# Designing a minibinder against a DUF2093 domain-containing protein

The target is a DUF2093 domain-containing protein from Hyphomicrobiales.

Target sequence: MNRFEGPGAKEARIRYLDGDFQVASPGSFVRCAVTGESIPLDELKYWSVARQEAYVSATVSLAREIESNPAMRKR

Starting binder sequence: MIEEMKKKAKKMVEKIKDEEAQEIAKEAVDAAVDIAKQQIKKLKKKKKKKKKKAKIDIKDAREILQAAIEFIEEILKN

Here is the predicted structure of the unmutated complex.
């Protein structure tokens, strides 16, 4: 099982900034912090600077922000 | 427009009868607005990096606000 030794599918290390991101370690994708899905860097649109997390979609990003809100901790 | 979608979402939240659901929807709108502002800031940074006239592409900000509207629509469905 050596197909993963190629250069094509490396997880990048990203530092998330307000309005931009920096590639700290080269790669082609990151993983969504909520779903675990791979996100190609050219499709990476949603992230949290405070949590240093990436999200696969608008819906997931919204859900994560709601989850982290104190009001969502009510029963 | 972003502002129009924001106003629409806020009006829809006011129609929610269940206080707990209304509060959750209010927090969803607030979160969506914050994310949309971040998307607009990303667009501004792209514009500065390129000398060409930047496309005014607010699609990502629209997508987050549309997701909030759809969430509220499901609540209102009963």
């Amino acid at each position: 099982m050596n197909r993963f030794e190629g250069p094509g599918a490396k997880e990048a290390r990203i530092r998330y900034l307000d309005g931009d991101f920096q590639v700290a370690s080269p790669g082609s994708f990151v993983r969504c912090a909520v779903t675990g899905e791979s996100i190609p860097l050219d499709e990476l649109k949603y992230w949290s600077v405070a949590r240093q997390e990436a999200y696969v979609s608008a819906t997931v990003s919204l859900a994560r922000e709601i989850e982290s809100n104190p009001a969502m901790r009510k029963r | 427009m972003i502002e129009e979608m924001k106003k629409k979402a806020k009006k829809m939240v006011e129609k929610i009868k269940d206080e707990e659901a209304q509060e959750i929807a209010k927090e969803a709108v607030d979160a969506a607005v914050d994310i949309a502002k971040q998307q607009i800031k990303k667009l501004k940074k792209k514009k500065k990096k390129k000398k060409k006239k930047a496309k005014i592409d607010i699609k990502d900000a629209r997508e987050i606000l549309q997701a909030a509207i759809e969430f509220i629509e499901e609540i209102l469905k009963n």

All structures and effects on binding here are computed, not measured, and reflect how a model judges the predicted interface.

## Binder helices 2 and 3

The first candidate changes D to R at position 60 and E to A at position 63, both in binder helix 3. The calculation disfavors it, so the starting design remains the parent sequence. Two negative charges go and a positive one arrives, but neither design has a reliable placement on the target, so contacts cannot explain the result.

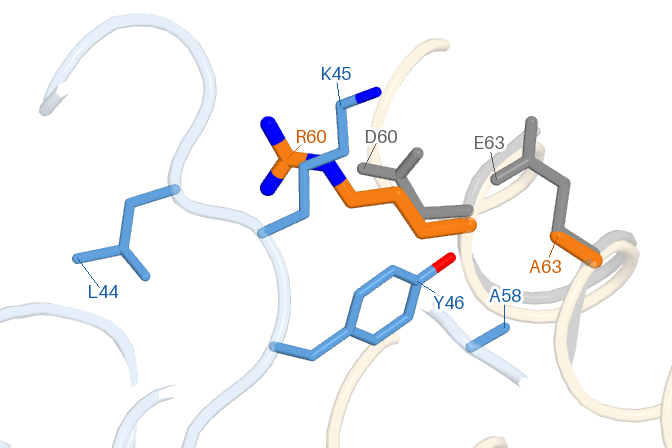
D to R at position 60 and E to A at position 63, with old side chains gray, new ones orange, and target L44, K45, Y46 and A58 blue. Each close-up shows one of several predicted models, with close polar atoms joined by dashes; the discussion ignores those that don't recur across predictions.

Changing I to L at position 24, in helix 2, makes no appreciable difference and is not kept. The side chain retains its size and hydrophobic character, and the binder's placement stays uncertain.

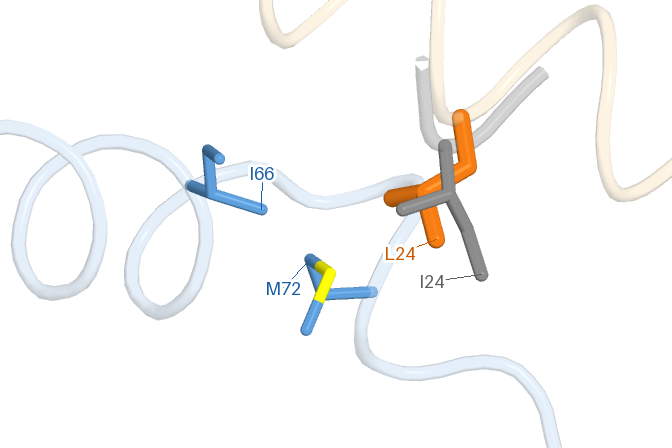
I to L at position 24, with target I66 and M72.

Two helix 2 substitutions, A to L at position 31 and I to R at position 35, are disfavored together and dropped. One adds bulk and the other puts a charge in place of a hydrocarbon, but without a trustworthy model of the complex neither can be blamed.

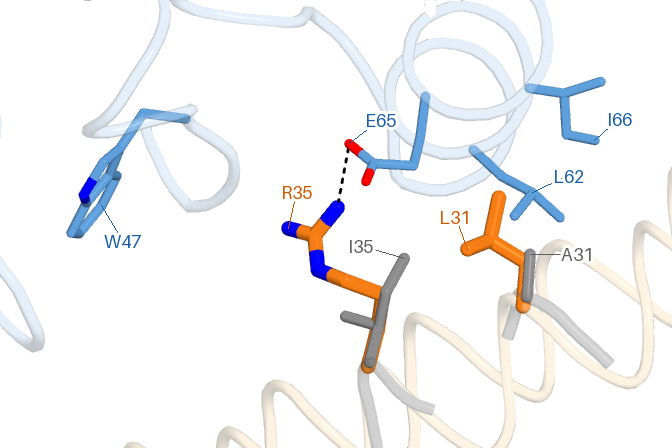
A to L at position 31 and I to R at position 35, with the old binder laid onto the new pose beside target W47, L62, E65 and I66.

K to Y at position 49 in helix 2 comes with I to L at position 64 in helix 3. The calculation disfavors the pair, leaving the parent sequence unchanged. There are again no dependable contacts to interpret.

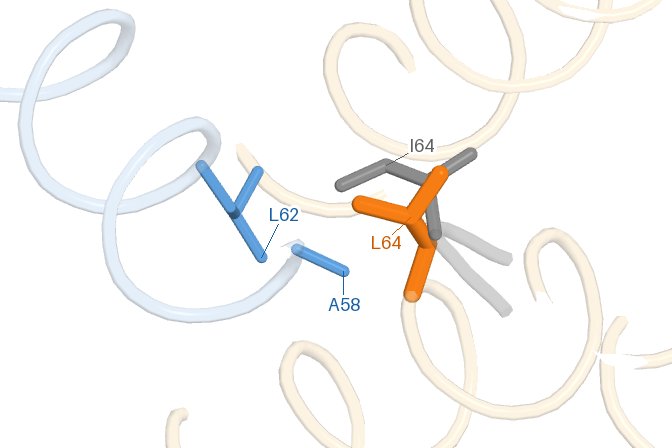
I to L at position 64, with target A58 and L62.

E to V at position 27, in helix 2, is favored by the calculation, and this candidate becomes the parent sequence. The binder now takes a well-defined position, with its V27 resting against target I66, N69 and M72. That patch is largely hydrophobic, so a compact nonpolar side chain probably suits it better than a carboxylate, which is costly to remove from water.

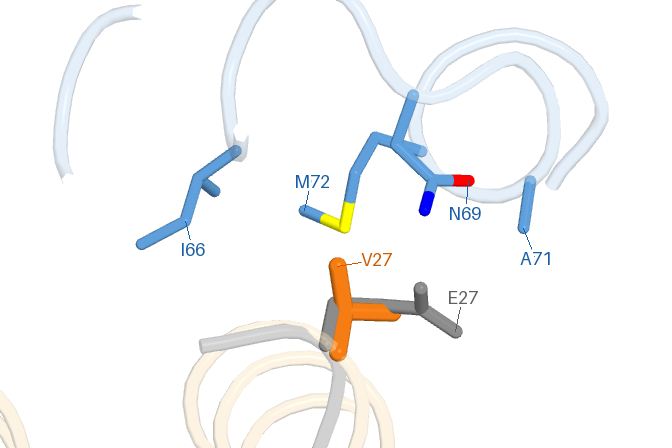
E to V at position 27, with target I66, N69, A71 and M72.

## The target's loops and the helix around L62

The next candidate combines K to T at position 42 in helix 2 with A to Y at position 67 in helix 3. It comes out level with the parent sequence and is not kept. Binder K42 lies against target G19 and W47 and hydrogen bonds to the backbone of target K45, whereas T42 holds only G19, with a new hydrogen bond to its backbone. Binder A67 grazes target T59 and L62, while Y67 sits more fully against A58 and T59. Elsewhere, binder I35 gains target L62, and binder D60 loses target K45 and Y46. The gains and losses may cancel.

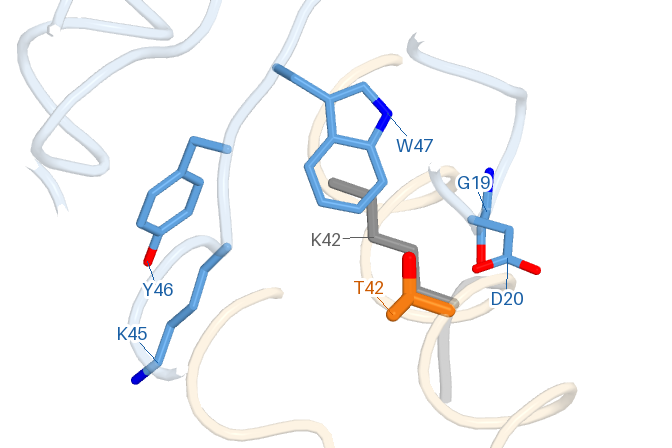
K to T at position 42, with target G19, D20, K45, Y46 and W47.

With E to Q at position 23, in helix 2, the calculation shows no preference, and the parent sequence stays. Binder E23 has no lasting contact, and Q23 only brushes target A71. A salt bridge also appears between binder K49 and target D20, without any evident net benefit.

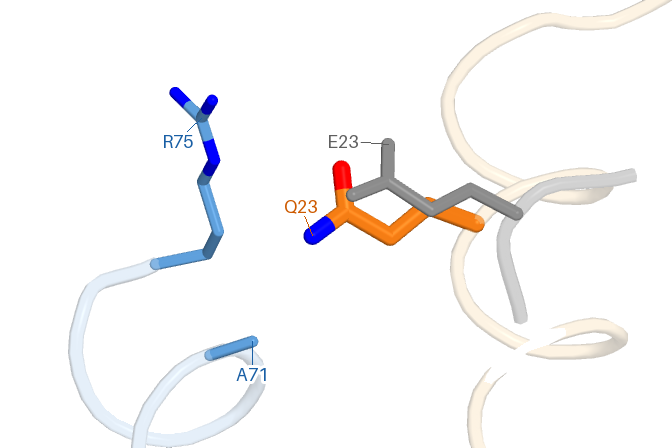
E to Q at position 23, with target A71 and R75.

In helix 3, I to V at position 64 together with A to W at position 68 is disfavored and set aside. In the parent sequence, binder I64 leans on target A58 and L62, and binder A68 just reaches L62. The candidate no longer has a reliable placement. Tryptophan may be too large for the space, although the pair does not isolate its effect.

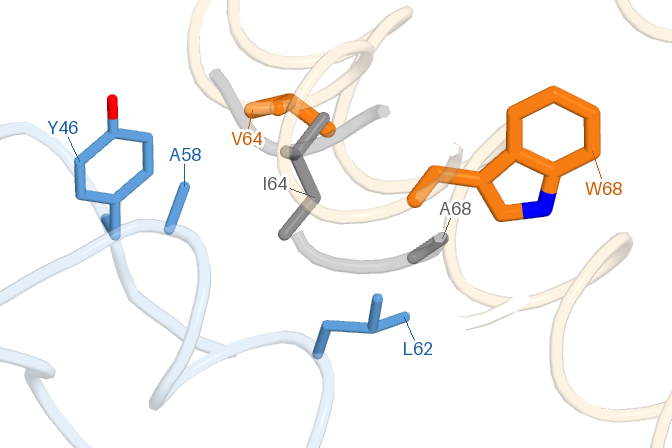
I to V at position 64 and A to W at position 68, with target Y46, A58 and L62.

K to E at position 41 in helix 2, paired with F to E at position 71 in helix 3, is strongly disfavored and discarded. Binder K41 forms a salt bridge with target D18, and binder F71 lightly touches target I66. With both replaced, the placement becomes uncertain. Repulsion from target D18 is a plausible cause, and a charge beside the hydrophobic I66 could add to it.

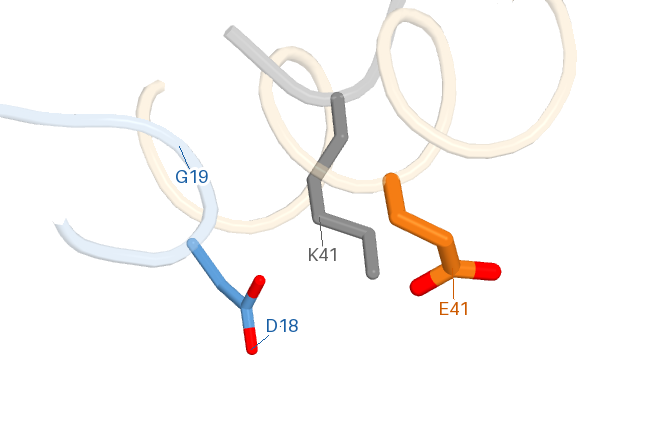
K to E at position 41, with target D18 and G19.

Another candidate changes K to H at position 53, in the loop between helices 2 and 3, and I to V at position 64. The calculation strongly favors it, and both substitutions enter the parent sequence. Binder K53 has no stable partner, but H53 lies against target F21, and binder K49 gains a salt bridge to target D20. The smaller V64 makes lighter contact with target A58 and L62 than I64 does. Contact between the histidine and phenylalanine rings is an appealing explanation, though neither substitution is tested alone. Valine at 64 is evidently acceptable here, which points to tryptophan as the likelier problem in its earlier pairing.

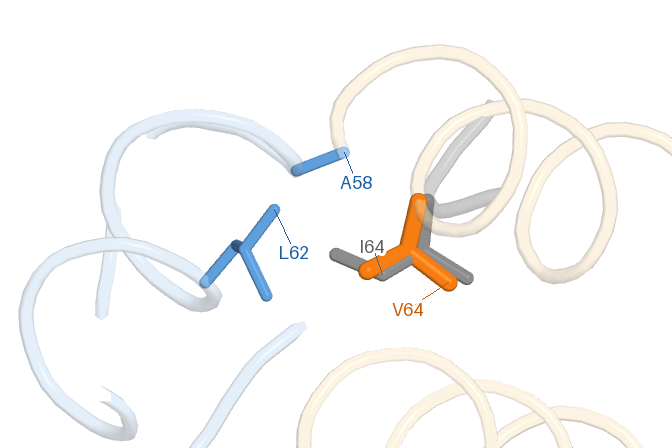
I to V at position 64, with target A58 and L62.

## The middle of helix 2 and target E65

I to M at position 40, in helix 2, leaves the prediction essentially unchanged and is not adopted. Neither side chain consistently meets the target, which probably explains the indifference. Binder E63 picks up a contact with target A58, to no apparent effect.

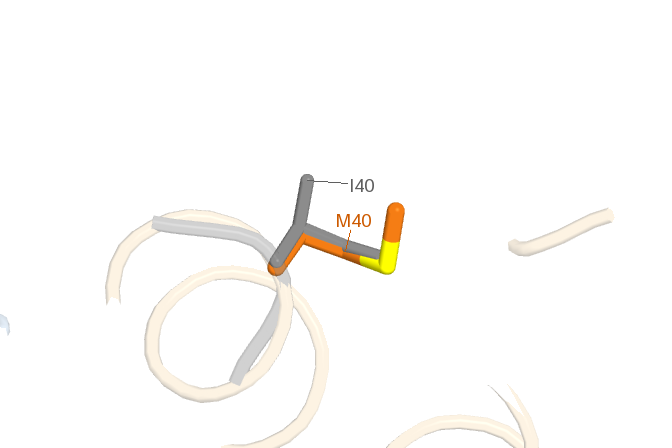
I to M at position 40, with no target residue close enough to be drawn.

D to K at position 34 in helix 2, with I to V at position 56 in the loop, is neither favored nor disfavored, and the parent sequence stands. Binder D34 sits near the like charge of target E65, whereas K34 lies along that glutamate and forms a salt bridge. Binder V56 preserves the contact of I56 with target K45, and binder V64 gains target Y46. The contacts do not explain why the better charge match brings no gain.

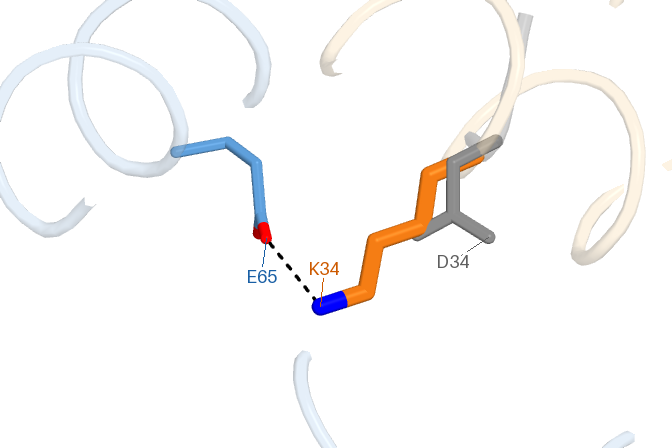
D to K at position 34, with target E65.

When A to I at position 31 accompanies K to M at position 42, the candidate is strongly disfavored and dropped. Binder I31 extends the alanine's contact with target E65 to L62 and I66. Binder M42 meets target G19, F21 and W47 and makes a backbone hydrogen bond with G19, but the lysine's bond to the backbone of target K45 is gone. Binder Q38 and E63 gain target W47 and Y46, respectively, and binder D34 no longer sits close to target E65. Meanwhile, binder V27 loses target I66 and binder I35 loses target Y46. The interface seems to rearrange, with new contacts that do not make up for the old ones.

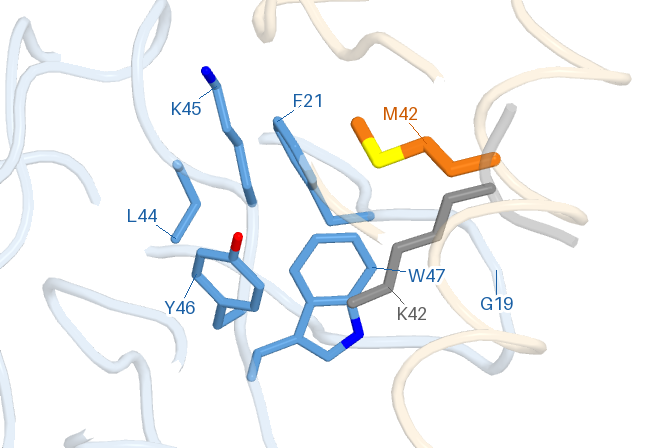
K to M at position 42, with target G19, F21, K45, Y46 and W47.

D to K at position 34 returns, this time with F to Q at position 71. The calculation favors the pair, and it is carried forward. Binder K34 again replaces a like-charge encounter with a salt bridge to target E65. Binder F71 has no persistent contact in this background, while Q71 skims target L62 and I66. The salt bridge plausibly helps, but the earlier K34 candidate shows no gain, so the benefit may depend on Q71 or on retaining I56.

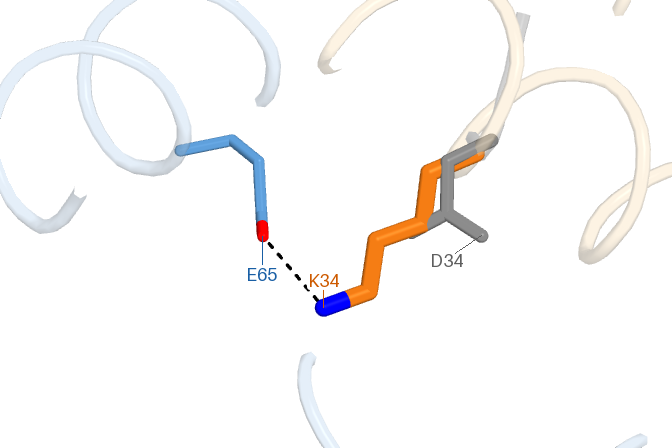
D to K at position 34, shown beside target E65.

E to L at position 23 plus A to M at position 31 gives about the same result as the parent sequence and is not kept. Binder L23, like E23, only grazes target A71. Binder M31 reaches beyond target E65 to I66 and N69, but binder K34 loses its close fit against E65 and binder V64 loses target L62. A larger residue can apparently fit at 31, though perhaps at the expense of other contacts.

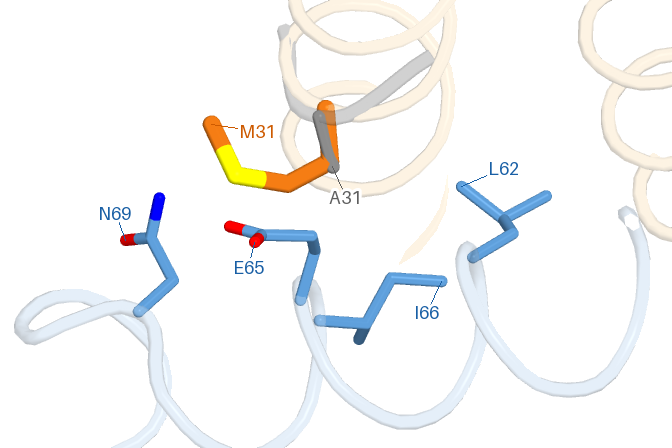
A to M at position 31, with target L62, E65, I66 and N69.

## The patches around target M72 and G19

I to E at position 24 and A to V at position 28, both in helix 2, are disfavored together, so the parent sequence holds. Binder I24 rests against target M72, a contact that E24 lacks. Binder V28 meets target I66 just as A28 does, and binder V64 shifts from target L62 to A58. Losing a hydrophobic partner for M72 is a likely cost, although crowding at 28 cannot be excluded.

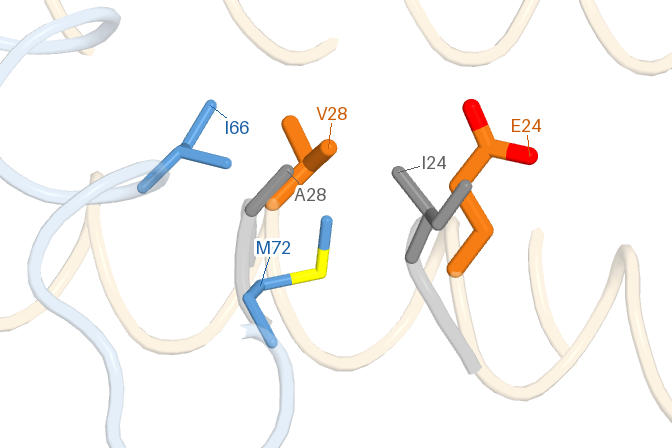
I to E at position 24 and A to V at position 28, with target I66 and M72.

On its own, K to M at position 42 is disfavored by the calculation, and lysine stays. Methionine maintains contact with target G19 and W47, but its side chain cannot donate a hydrogen bond to the backbone of target K45. The binder's own K45 also loses target G19, while binder K55 gains a backbone hydrogen bond with target D42. Position 42 seems to benefit from a polar group, which would fit the neutral result of the threonine candidate.

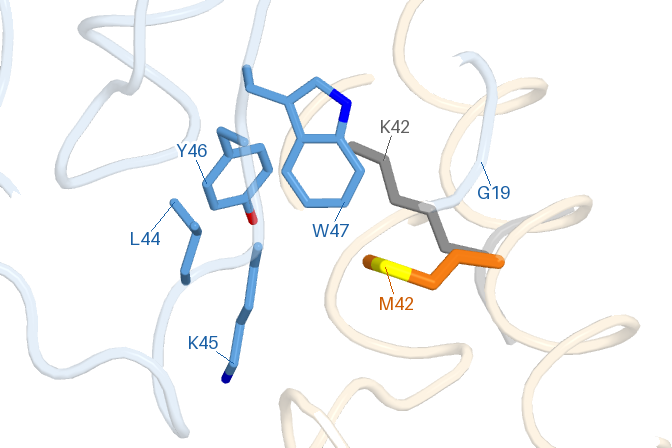
K to M at position 42, with target G19, L44, K45, Y46 and W47.

In the binder loop, K to I at position 52 has no clear effect and is not adopted. Binder K52 makes no regular contact, and I52 brushes target F21 while binder H53 loses its contact with that ring. One partner may be standing in for the other, or the H53 ring contact may not be essential.

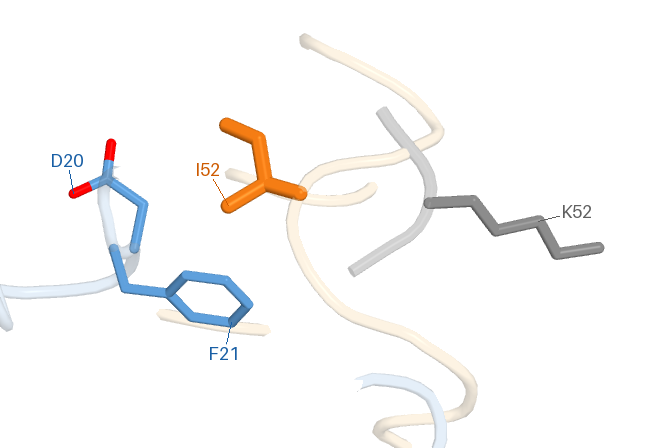
K to I at position 52, with the old binder laid onto the new pose beside target D20 and F21.

K to R at position 10, in helix 1, is combined with I to E at position 24. The calculation disfavors this candidate, and neither substitution is kept. Position 10 has no sustained target contact with either residue. Binder E24 does remain against target M72 this time, and binder V64 trades target L62 for Y46 and A58. Both E24 candidates are disfavored, which suggests that a charge suits this site poorly even when the contact survives.

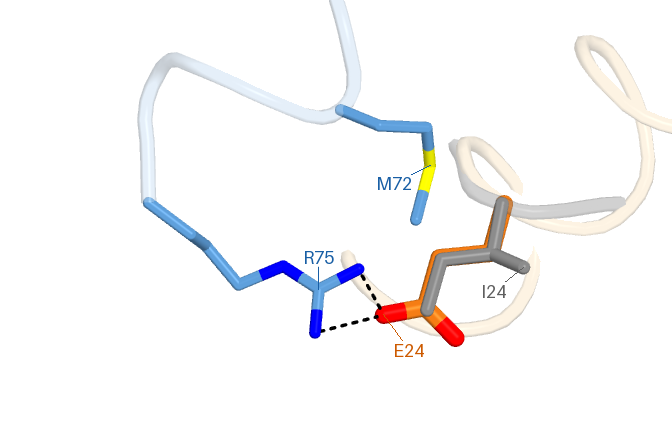
I to E at position 24, with target M72 and R75.

## The whole interface

The best design overall carries E to V at position 27, D to K at position 34, K to H at position 53, I to V at position 64 and F to Q at position 71. The calculation strongly favors it over the starting design and predicts its interface with confidence.

Final binder sequence: MIEEMKKKAKKMVEKIKDEEAQEIAKVAVDAAVKIAKQQIKKLKKKKKKKKKHAKIDIKDAREVLQAAIEQIEEILKN

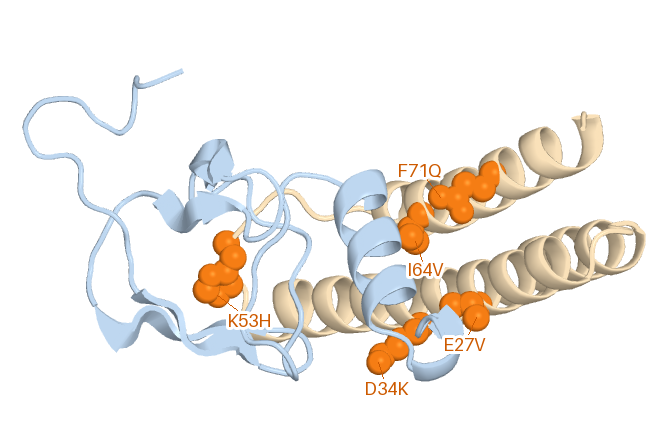
The whole final complex, with the target pale blue, the binder pale orange and the side chains that differ from the start as orange spheres.

The predictions favor a nonpolar face on binder helix 2 against the target's helical surface. Binder I24, V27 and A28 cover target I66 and M72, and binder A31 and I35 continue the strip across target E65, L62 and S61. Valine at 27 has the clearest support, since it is favored as a single substitution. Alanine is enough at 31, where no candidate with a larger residue is favored.

Farther along, the predictions favor lysines that meet acidic side chains and exposed backbone. Binder K34, K41 and K49 pair with target E65, D18 and D20, respectively. Binder K42 both lies against target G19 and W47 and hydrogen bonds to the backbone of target K45. In the loop, binder H53 offers a ring to target F21 and a hydrogen bond to target D20. Binder I56 and the acidic D60 flank target K45, and a modest hydrophobic residue at binder position 64 meets target L62.

The calculation argues against glutamate at binder positions 24 and 27, and against methionine at 42. Glutamate at 41 or 71 and tryptophan at 68 also look best avoided, although each is seen only once and alongside another substitution.